The site on DNA-3-methyladenine glycosylase II from Enterobacterales poses a problem of mixed chemistry. Tryptophan, tyrosine and histidine rings lie among basic side chains, so a binder has to cover nonpolar surface while leaving polar groups with either water or a partner. All structures and binding effects described here are predictions, and none has been measured.

Target sequence: MRLPGCIDAFEQGVRAILGQLVSVAMAAKLTAKVVQLYGERLDDFPEYICFPTPQRLAAADPQALKALGMPLKRAEALIHLANAALEGSLPMTIPGDVEQAMKTLQTFPGIGRWTANYFALRGWQAKDVFLPDDYLIKQRFPGMTPAQIRRYAERWKPWRSYALLHIWYTEGWQPDGTDEL

Starting sequence of the 70-residue minibinder: QRLYSLEEVEDRFAEYMDSKAREEGLVEPMTIDTFKSLFEEFVGEVRNKASPEVMEEFENQFDRFIRNLQ

Structure prediction before any mutation:
Amino acid sequence: MRLPGCIDAFEQGVRAILGQLVSVAMAAKLTAKVVQLYGERLDDFPEYICFPTPQRLAAADPQALKALGMPLKRAEALIHLANAALEGSLPMTIPGDVEQAMKTLQTFPGIGRWTANYFALRGWQAKDVFLPDDYLIKQRFPGMTPAQIRRYAERWKPWRSYALLHIWYTEGWQPDGTDEL
Amino acid sequence: QRLYSLEEVEDRFAEYMDSKAREEGLVEPMTIDTFKSLFEEFVGEVRNKASPEVMEEFENQFDRFIRNLQ
């Protein structure tokens, strides 16, 4: 059982994966099914189910997870995340180099830009991160070096993570310094 | 009745933005209009939980955020 107000990064990572490309209502239903199947019941409170541990999800059958209503790729992403947590390769608190950690998360099966950003926001409370070296970001800032992009992004403090999300997914976005807009 | 600091208001707004983005199941990024709408709703919820000076600075921060993102 976890203390209120401190949901660990593993649980946030599972929730981020389960929220991909579905409504909040569908994500909640899918999460409940995963908790029902892999969560542990408390003897003294039988209607209370703990969130699944990395040990339980790492041992899950991907086909059983798929049968709950997710694509096989998403089931495999969950199992990979659980193994990363067990191996110590998933930072459980905000890492010293958040940018590199977010890039590493994106190498995990089934974790792209959106999922890595929301995981960092919720799992690490990293609300103020920008990724100057991301190739899509570099495309948004033609002719600028990563150092120049990093300096430019200071204008979005203290919510740089939300600016990053907006810029990633807004086609045609360009920096204000063009003056021709 | 402890009033929120500026940092606490900033953090709670970030949580508000994240919560609302997930509520809509967003595949696409939040638009400028969405940020503005969320801000107005959030200010309405916290106006009396922080000092007028904190709220003014928070609102100025948000105006700069939006202006520089447009």
């Amino acid at each position: 059982m976890r203390l209120p107000g401190c949901i660990d990064a593993f649980e946030q990572g599972v929730r981020a994966i389960l929220g991909q490309l579905v409504s909040v209502a569908m994500a909640a239903k899918l999460t409940a099914k995963v908790v029902q199947l892999y969560g542990e019941r408390l003897d003294d409170f039988p209607e209370y189910i703990c969130f699944p541990t990395p040990q339980r999800l790492a041992a899950a059958d991907p086909q059983a997870l798929k049968a709950l209503g997710m694509p096989l790729k998403r089931a495999e992403a969950l199992i990979h995340l659980a193994n990363a947590a067990l191996e110590g390769s998933l930072p459980m608190t905000i890492p010293g180099d958040v940018e590199q950690a977010m890039k590493t998360l994106q190498t995990f099966p089934g974790i792209g830009r959106w999922t890595a950003n929301y995981f960092a926001l919720r799992g690490w409370q990293a609300k103020d991160v920008f990724l100057p070296d991301d190739y899509l970001i570099k495309q948004r800032f033609p002719g600028m070096t990563p150092a120049q992009i990093r300096r430019y992004a200071e204008r979005w403090k203290p919510w740089r993570s939300y600016a990053l999300l907006h810029i990633w997914y807004t086609e045609g976005w360009q920096p204000d310094g063009t003056d021709e807009l | 009745q402890r009033l929120y600091s500026l940092e606490e208001v900033e953090d709670r707004f970030a949580e508000y933005m994240d919560s609302k983005a997930r509520e809509e199941g967003l595949v696409e990024p939040m638009t400028i209009d969405t940020f503005k709408s969320l801000f107005e709703e959030f200010v309405g919820e916290v106006r009396n939980k922080a000092s007028p000076e904190v709220m003014e600075e928070f609102e100025n921060q948000f105006d700069r955020f939006i202006r520089n993102l447009q």

At the start, the binder's first helix runs past target Tyr162 and Arg122, the following loop and second helix meet target His166, and the third helix lies against target Trp156 and Trp159. Each design makes two changes to the working design, meaning the best binder so far, and is compared with it.

The first design combines Glu24Tyr with Pro29Asn and is expected to hurt binding. Binder Glu24, in the first helix, only grazes target Val24, while Pro29 in the loop rests against target Tyr169. The variant cannot be placed reliably on the target, so its contacts offer no explanation. Neither change is kept.

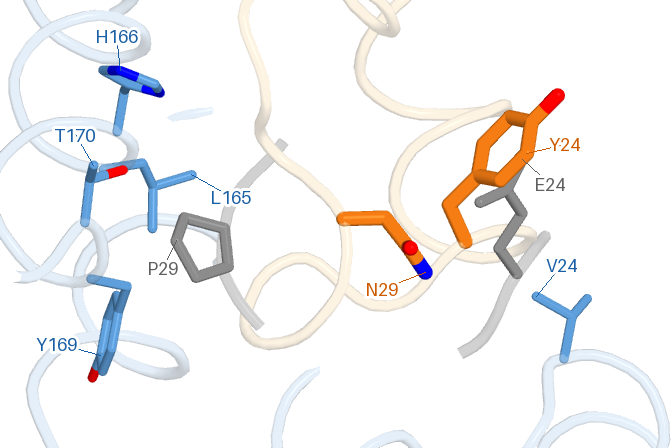
Pro29Asn and Glu24Tyr are laid onto the earlier pose near target Val24 and Tyr169, with old side chains gray, new ones orange and target residues blue. Throughout, dashed lines are the polar contacts of just the one model drawn; the description keeps to bonds found in a majority of the models.

Asn68Asp with Leu69Gly is expected to hurt greatly. At the end of the third helix, binder Asn68 touches target Arg155, and Leu69 nestles among target Trp156, Ala163, His166 and Ile167. No dependable pose emerges for the variant. Glycine removes the nonpolar side chain and favors fraying of a helix, a plausible cost, although the aspartate may contribute.

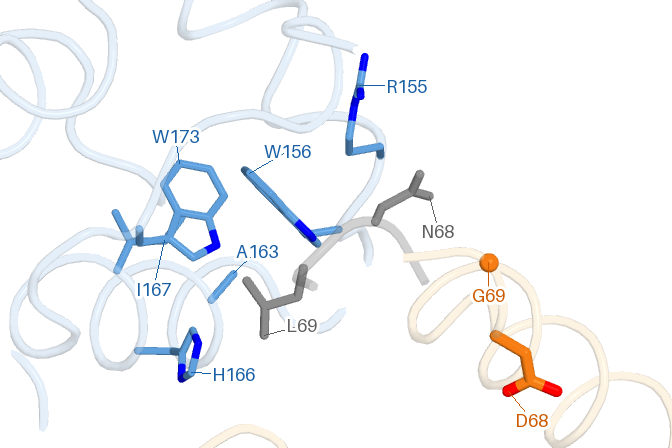
Leu69Gly and Asn68Asp are laid onto the earlier pose beside target Arg155, Trp156, His166 and Ile167.

The next design carries Arg22Gly and Ile32Arg, a pair expected to hurt. Binder Arg22 lies against target Tyr118, close to the like charge of target Arg122, and binder Ile32 covers target His166. The new placement is uncertain. Any relief from repulsion may be outweighed by a glycine in the first helix or a charge replacing nonpolar packing on the second.

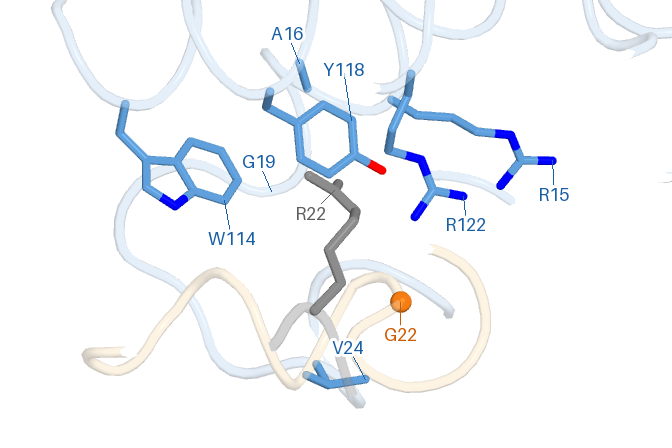
Arg22Gly is shown with target Trp114, Tyr118 and Arg122.

Together, Glu10Leu and Phe65Leu are expected to hurt severely. Binder Glu10, in the first helix, contacts target Pro158, and the Phe65 ring on the third helix sits among target Trp156, Trp159 and Ala163. The variant has no trustworthy pose. Leucine is nonpolar but smaller and not flat, so it may fit poorly between the tryptophans.

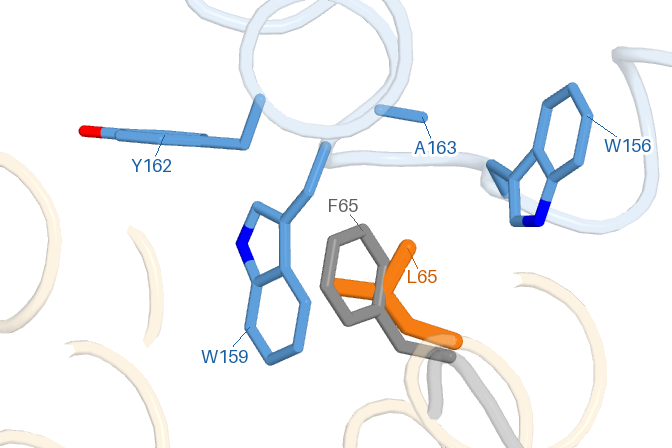
Phe65Leu is shown among target Trp156, Trp159, Tyr162 and Ala163.

Met30Tyr with Asn68Ser is expected to make little difference. In the binder's loop, Tyr30 gains packing against target Tyr162 but lacks the backbone hydrogen bond that Met30 makes to target His166. Binder Ser68 still hydrogen-bonds to target Trp156 but gives up Arg155. The binder also shifts, taking its Ala14 off target Tyr162. Gains and losses may cancel, and the starting sequence remains the working design.

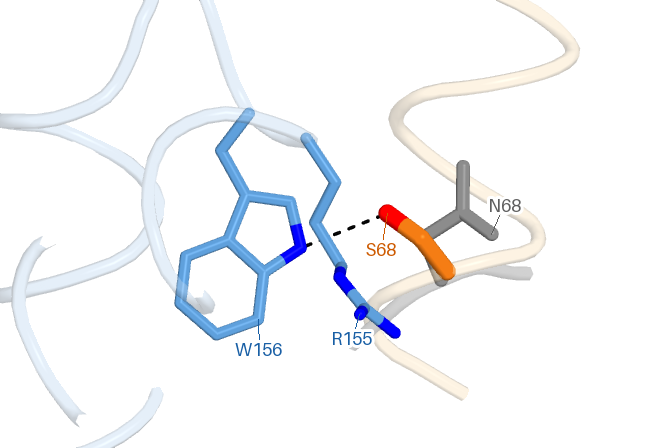
Asn68Ser appears beside target Arg155 and Trp156.

Phe13Ile with Gln61Glu is expected to help. Binder positions 13 and 61, on the first and third helices, both touch target Trp159 before and after, so the contacts do not explain the gain. Isoleucine may fit the indole ring more comfortably, or glutamate may suit a site bordered by basic residues. Both changes enter the working design.

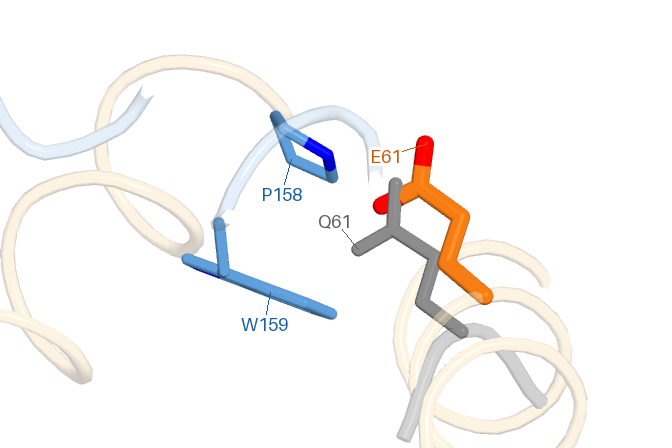
Gln61Glu is shown next to target Pro158 and Trp159.

The pairing of Leu26Trp and Phe65Met is expected to hurt greatly. Binder Leu26, in the loop, makes no consistent contact, whereas Phe65 now touches target Tyr162 as well as Trp156, Trp159 and Ala163. The variant's position is unresolved. Flexible methionine may be a poor substitute for a rigid ring, though a bulky tryptophan could also disturb the loop.

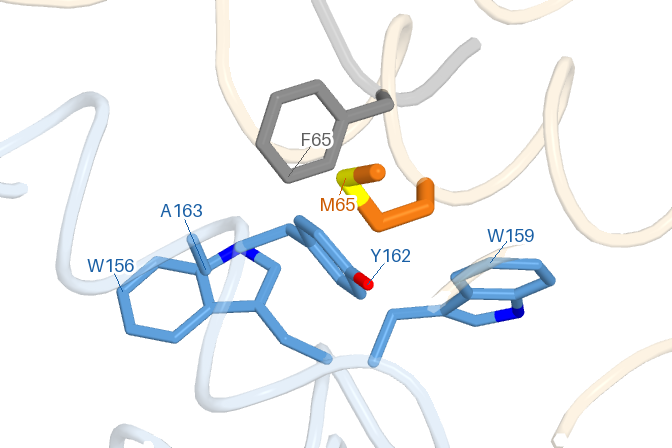
Phe65Met is drawn with target Trp156, Trp159, Tyr162 and Ala163.

Introducing Arg22Trp and Phe65Glu is expected to hurt badly. The first change removes a positive charge near target Arg122, and the second replaces the binder's ring in the pocket formed by target Trp156 and Trp159. No reliable complex is predicted. A carboxylate is costly to strip of water, which could make it a poor occupant of that pocket.

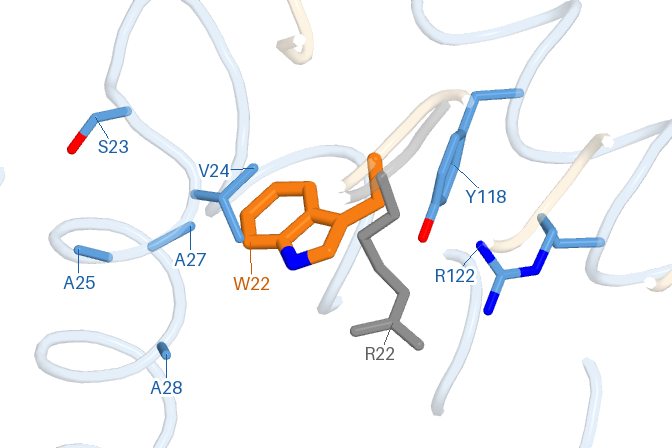
Arg22Trp is laid onto the earlier pose near target Tyr118 and Arg122.

Two adjacent loop changes, Glu28Val and Pro29Val, are expected to hurt. Binder Val28 reaches target Leu165, where Glu28 had no regular partner, but Val29 loses the proline's contact with target Tyr169. The binder moves, breaking the salt bridge from its Asp18 to target Arg122 and parting its Glu10 from target Trp159. The new nonpolar contact apparently does not repay the rearrangement.

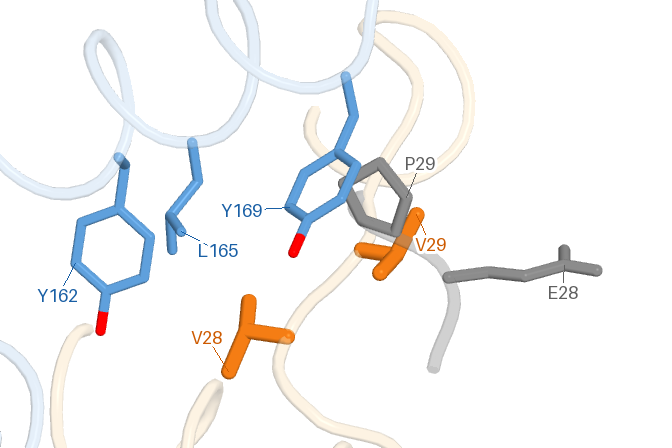
Glu28Val and Pro29Val appear near target Leu165 and Tyr169, with the old binder laid onto the new pose.

Asp18Ile with Phe65Tyr is expected to hurt severely. Binder Asp18, in the first helix, forms a salt bridge with target Arg122 and a hydrogen bond to Tyr162; isoleucine trades these for packing against target Tyr118, Leu121 and Arg122. Binder Tyr65 stays in the pocket and hydrogen-bonds to the target backbone at Trp159 and Ala163, but loses contact with Tyr162. Added hydrogen bonds thus need not improve a design, and either change could be responsible.

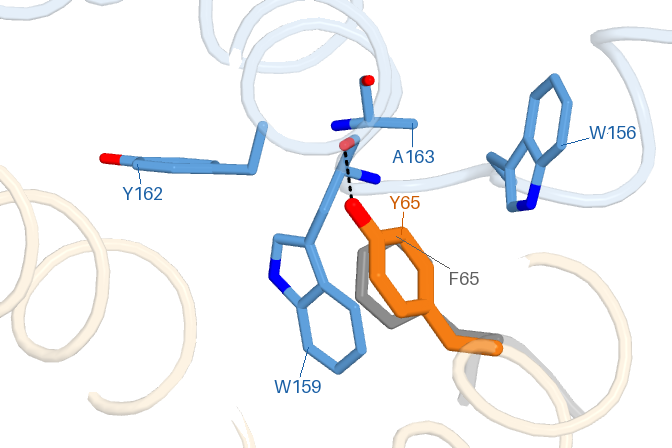
Phe65Tyr is shown among target Trp156, Trp159, Tyr162 and Ala163.

Asp11Tyr and Leu69Tyr are together expected to hurt greatly. Binder Asp11, in the first helix, has a salt bridge with target Lys127 that neutral tyrosine cannot form. The space that binder Leu69 fills between target Trp156 and Ile167 may also be too tight for a phenol ring. Both explanations are inferences, since the variant finds no convincing pose.

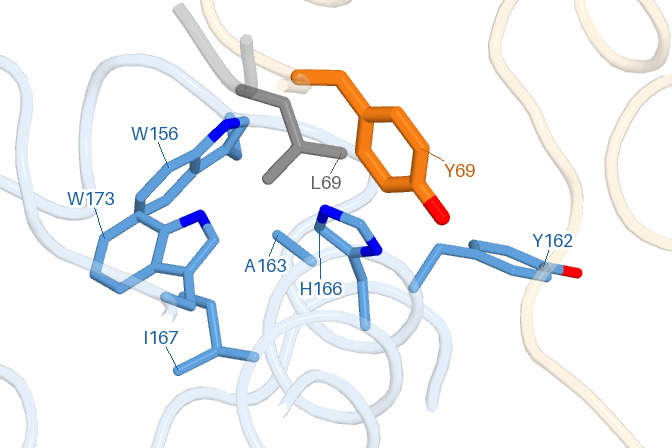
Leu69Tyr is drawn with target Trp156, His166, Ile167 and Trp173.

Combining Pro29Arg with Phe35Met is expected to help. Binder Arg29 gives up the proline's contact with target Tyr169, and Met35, in the second helix, keeps target His166 but no longer reaches Tyr162. As the binder shifts, target Arg122 loses both its salt bridge with binder Asp18 and its closeness to binder Arg22. Reduced repulsion may contribute, but the contacts are mostly losses and explain the gain poorly. Both changes are carried forward.

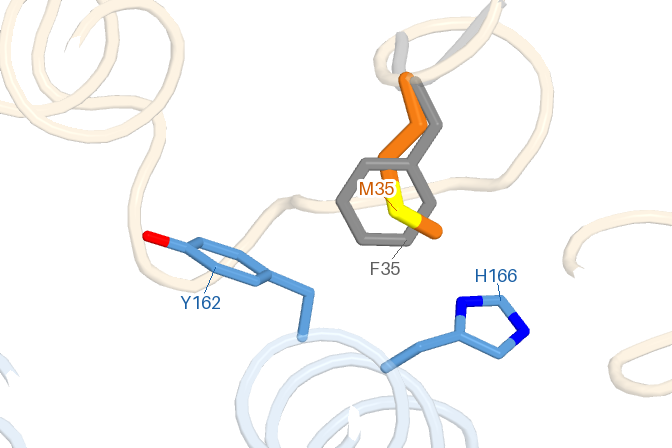
Phe35Met appears beside target Tyr162 and His166, with the old binder laid onto the new pose.

Val27Met with Glu61Val is expected to hurt. In the loop, binder Val27 only brushes target Arg122 and Tyr169, while Met27 reaches target Trp114. Binder Val61 retains target Trp159 but loses Pro158. The pose adjusts and restores the salt bridge between binder Asp18 and target Arg122, which suggests that this bridge does not by itself decide how a design fares.

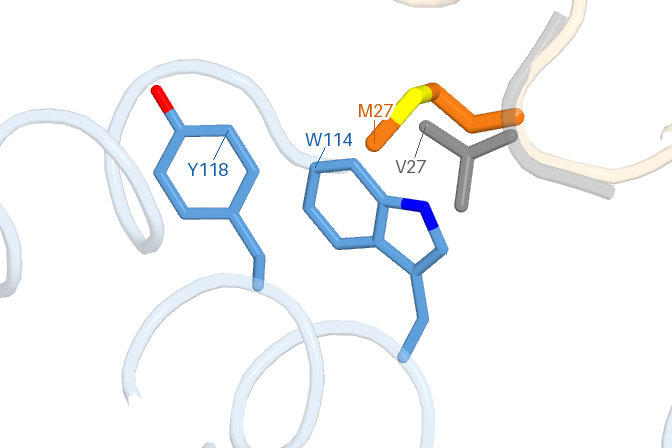
Val27Met appears near target Trp114 and Tyr118, with the old binder laid onto the new pose.

The changes Ile13Thr and Phe65Asp are expected to hurt badly. Binder Ile13 and Phe65 both lie against target Trp159, and each is replaced by a smaller, more polar residue. The variant cannot be positioned with confidence, but losing nonpolar cover for that tryptophan and its neighbors is a likely cost.

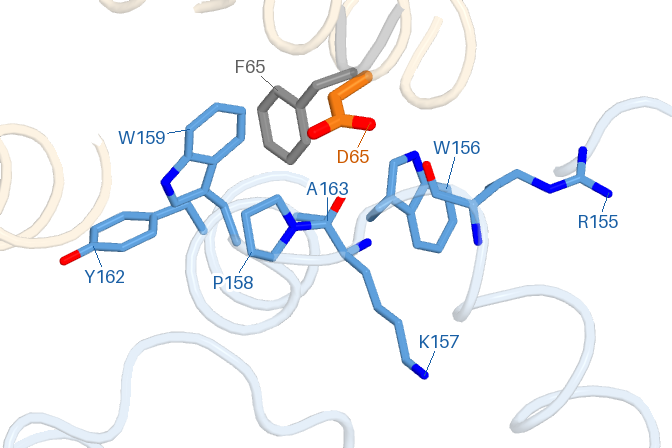
Phe65Asp is laid onto the earlier pose among target Trp156, Trp159, Tyr162 and Ala163.

Glu10Thr alongside Phe65Trp is expected to hurt severely. Binder Glu10 lies along target Pro158 and Trp159, with a backbone hydrogen bond to the latter, and threonine is shorter and less suited to a helix. At binder position 65, tryptophan remains aromatic but may be too large for the pocket. Without a settled pose, neither idea can be checked.

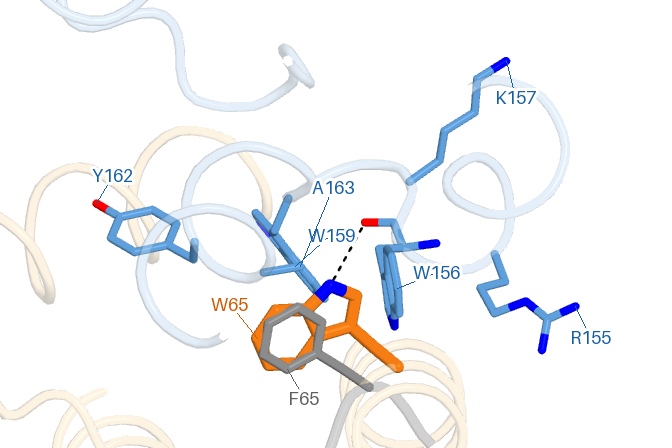
Phe65Trp is shown with target Trp156, Trp159, Tyr162 and Ala163.

In the loop, Glu28Asp and Met30Tyr are expected to help. Binder Glu28 simply rests against target Tyr169, whereas the shorter Asp28 also hydrogen-bonds to it, touches target Leu165 and forms a salt bridge with target Arg122. Binder Tyr30 keeps the backbone hydrogen bond to target His166 and adds packing against target Tyr162 and Leu165. The earlier design containing Met30Tyr lacked that bond and brought no gain, so the tyrosine's value may depend on its setting. Both changes join the working design.

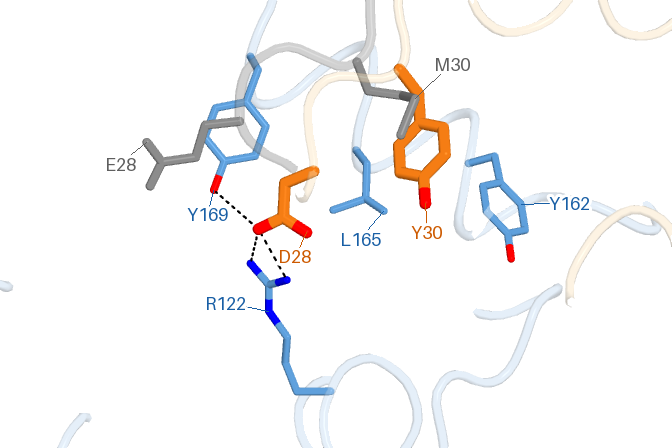
Met30Tyr and Glu28Asp are shown with target Arg122, Tyr162, Leu165 and Tyr169.

Arg22Glu with Tyr30Arg is expected to hurt greatly. Binder Arg22 has no persistent target contact in the working design, while Tyr30 lies against target Tyr162 and Leu165. The variant's placement is unreliable. Exchanging that ring for a flexible, charged side chain is the more obvious cost, although an effect from position 22 cannot be excluded.

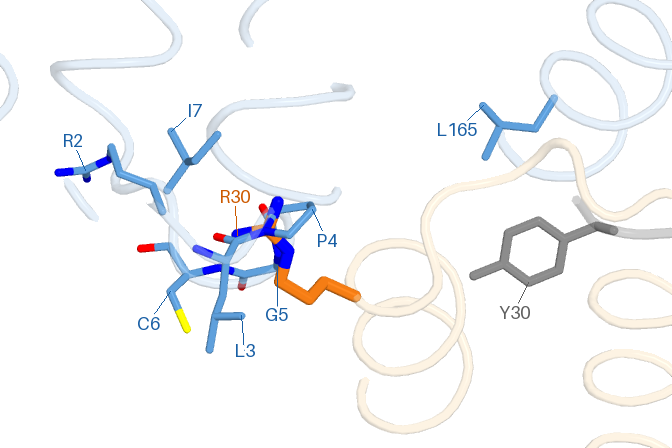
Tyr30Arg is laid onto the earlier pose near target Leu165 and the target segment from Arg2 to Ile7.

Asp28Glu and Phe65Lys are together expected to hurt badly. Binder Glu28 keeps the charge but loses the aspartate's contacts with target Arg122, Leu165 and Tyr169. Binder Lys65 still touches target Trp156 and Trp159 and hydrogen-bonds to the target backbone at Arg155 and Lys157, but leaves Tyr162 and Ala163. The binder shifts, bringing its Met35 onto target Trp159 and Tyr162 and pulling its Glu10 away. The loss may therefore be spread across the interface.

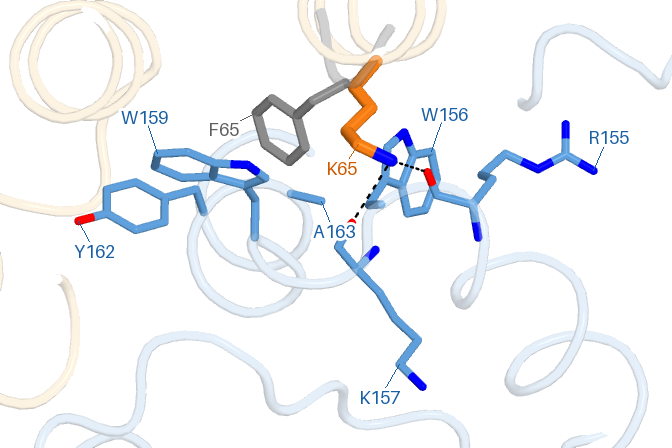
Phe65Lys is drawn with target Arg155, Trp156, Lys157 and Trp159.

The best design overall carries Phe13Ile, Glu28Asp, Pro29Arg, Met30Tyr, Phe35Met and Gln61Glu. It is predicted to bind far better than the start, and its interface is modelled with confidence.

Its sequence is: QRLYSLEEVEDRIAEYMDSKAREEGLVDRYTIDTMKSLFEEFVGEVRNKASPEVMEEFENEFDRFIRNLQ

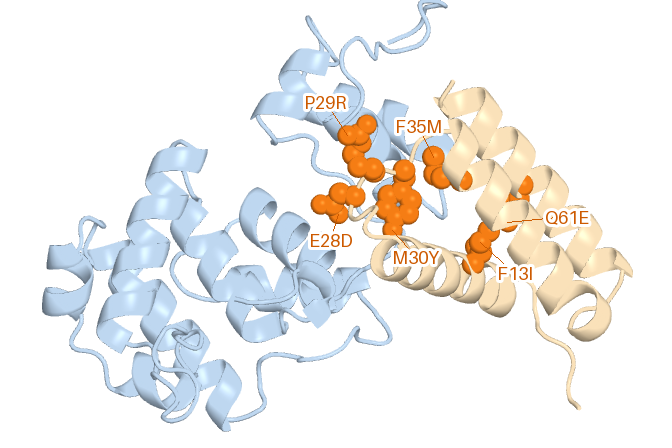
The whole final complex is shown with the target pale blue, the binder pale orange and the side chains that differ from the start as orange spheres.

For this target, the predictions favor closely fitted nonpolar side chains over the aromatic surface. Binder Phe65 sits among target Trp156, Trp159, Tyr162 and Ala163, and binder Leu69 fills the adjoining space by target His166 and Ile167. Binder Glu10, Ile13, Phe58, Glu61 and Phe62 surround target Trp159. Binder Ala14, Met17 and Asp18 meet target Tyr162, while binder Ile32 and Met35 cover target His166. In the binder's loop, the favored combination is a short acidic residue at position 28, paired with target Arg122, and a tyrosine at position 30 against target Tyr162 and Leu165. Binder Asp11 supplies a matching charge for target Lys127.

The predictions argue most strongly against replacing binder Phe65 or Leu69. Every design that does so fares far worse, whether the substitute is smaller, larger or more polar, although each also carries another change. They likewise disfavor the designs that put arginine at binder position 30 or 32, and they give no support to buying an extra hydrogen bond or salt bridge at the expense of the fit against the target's rings.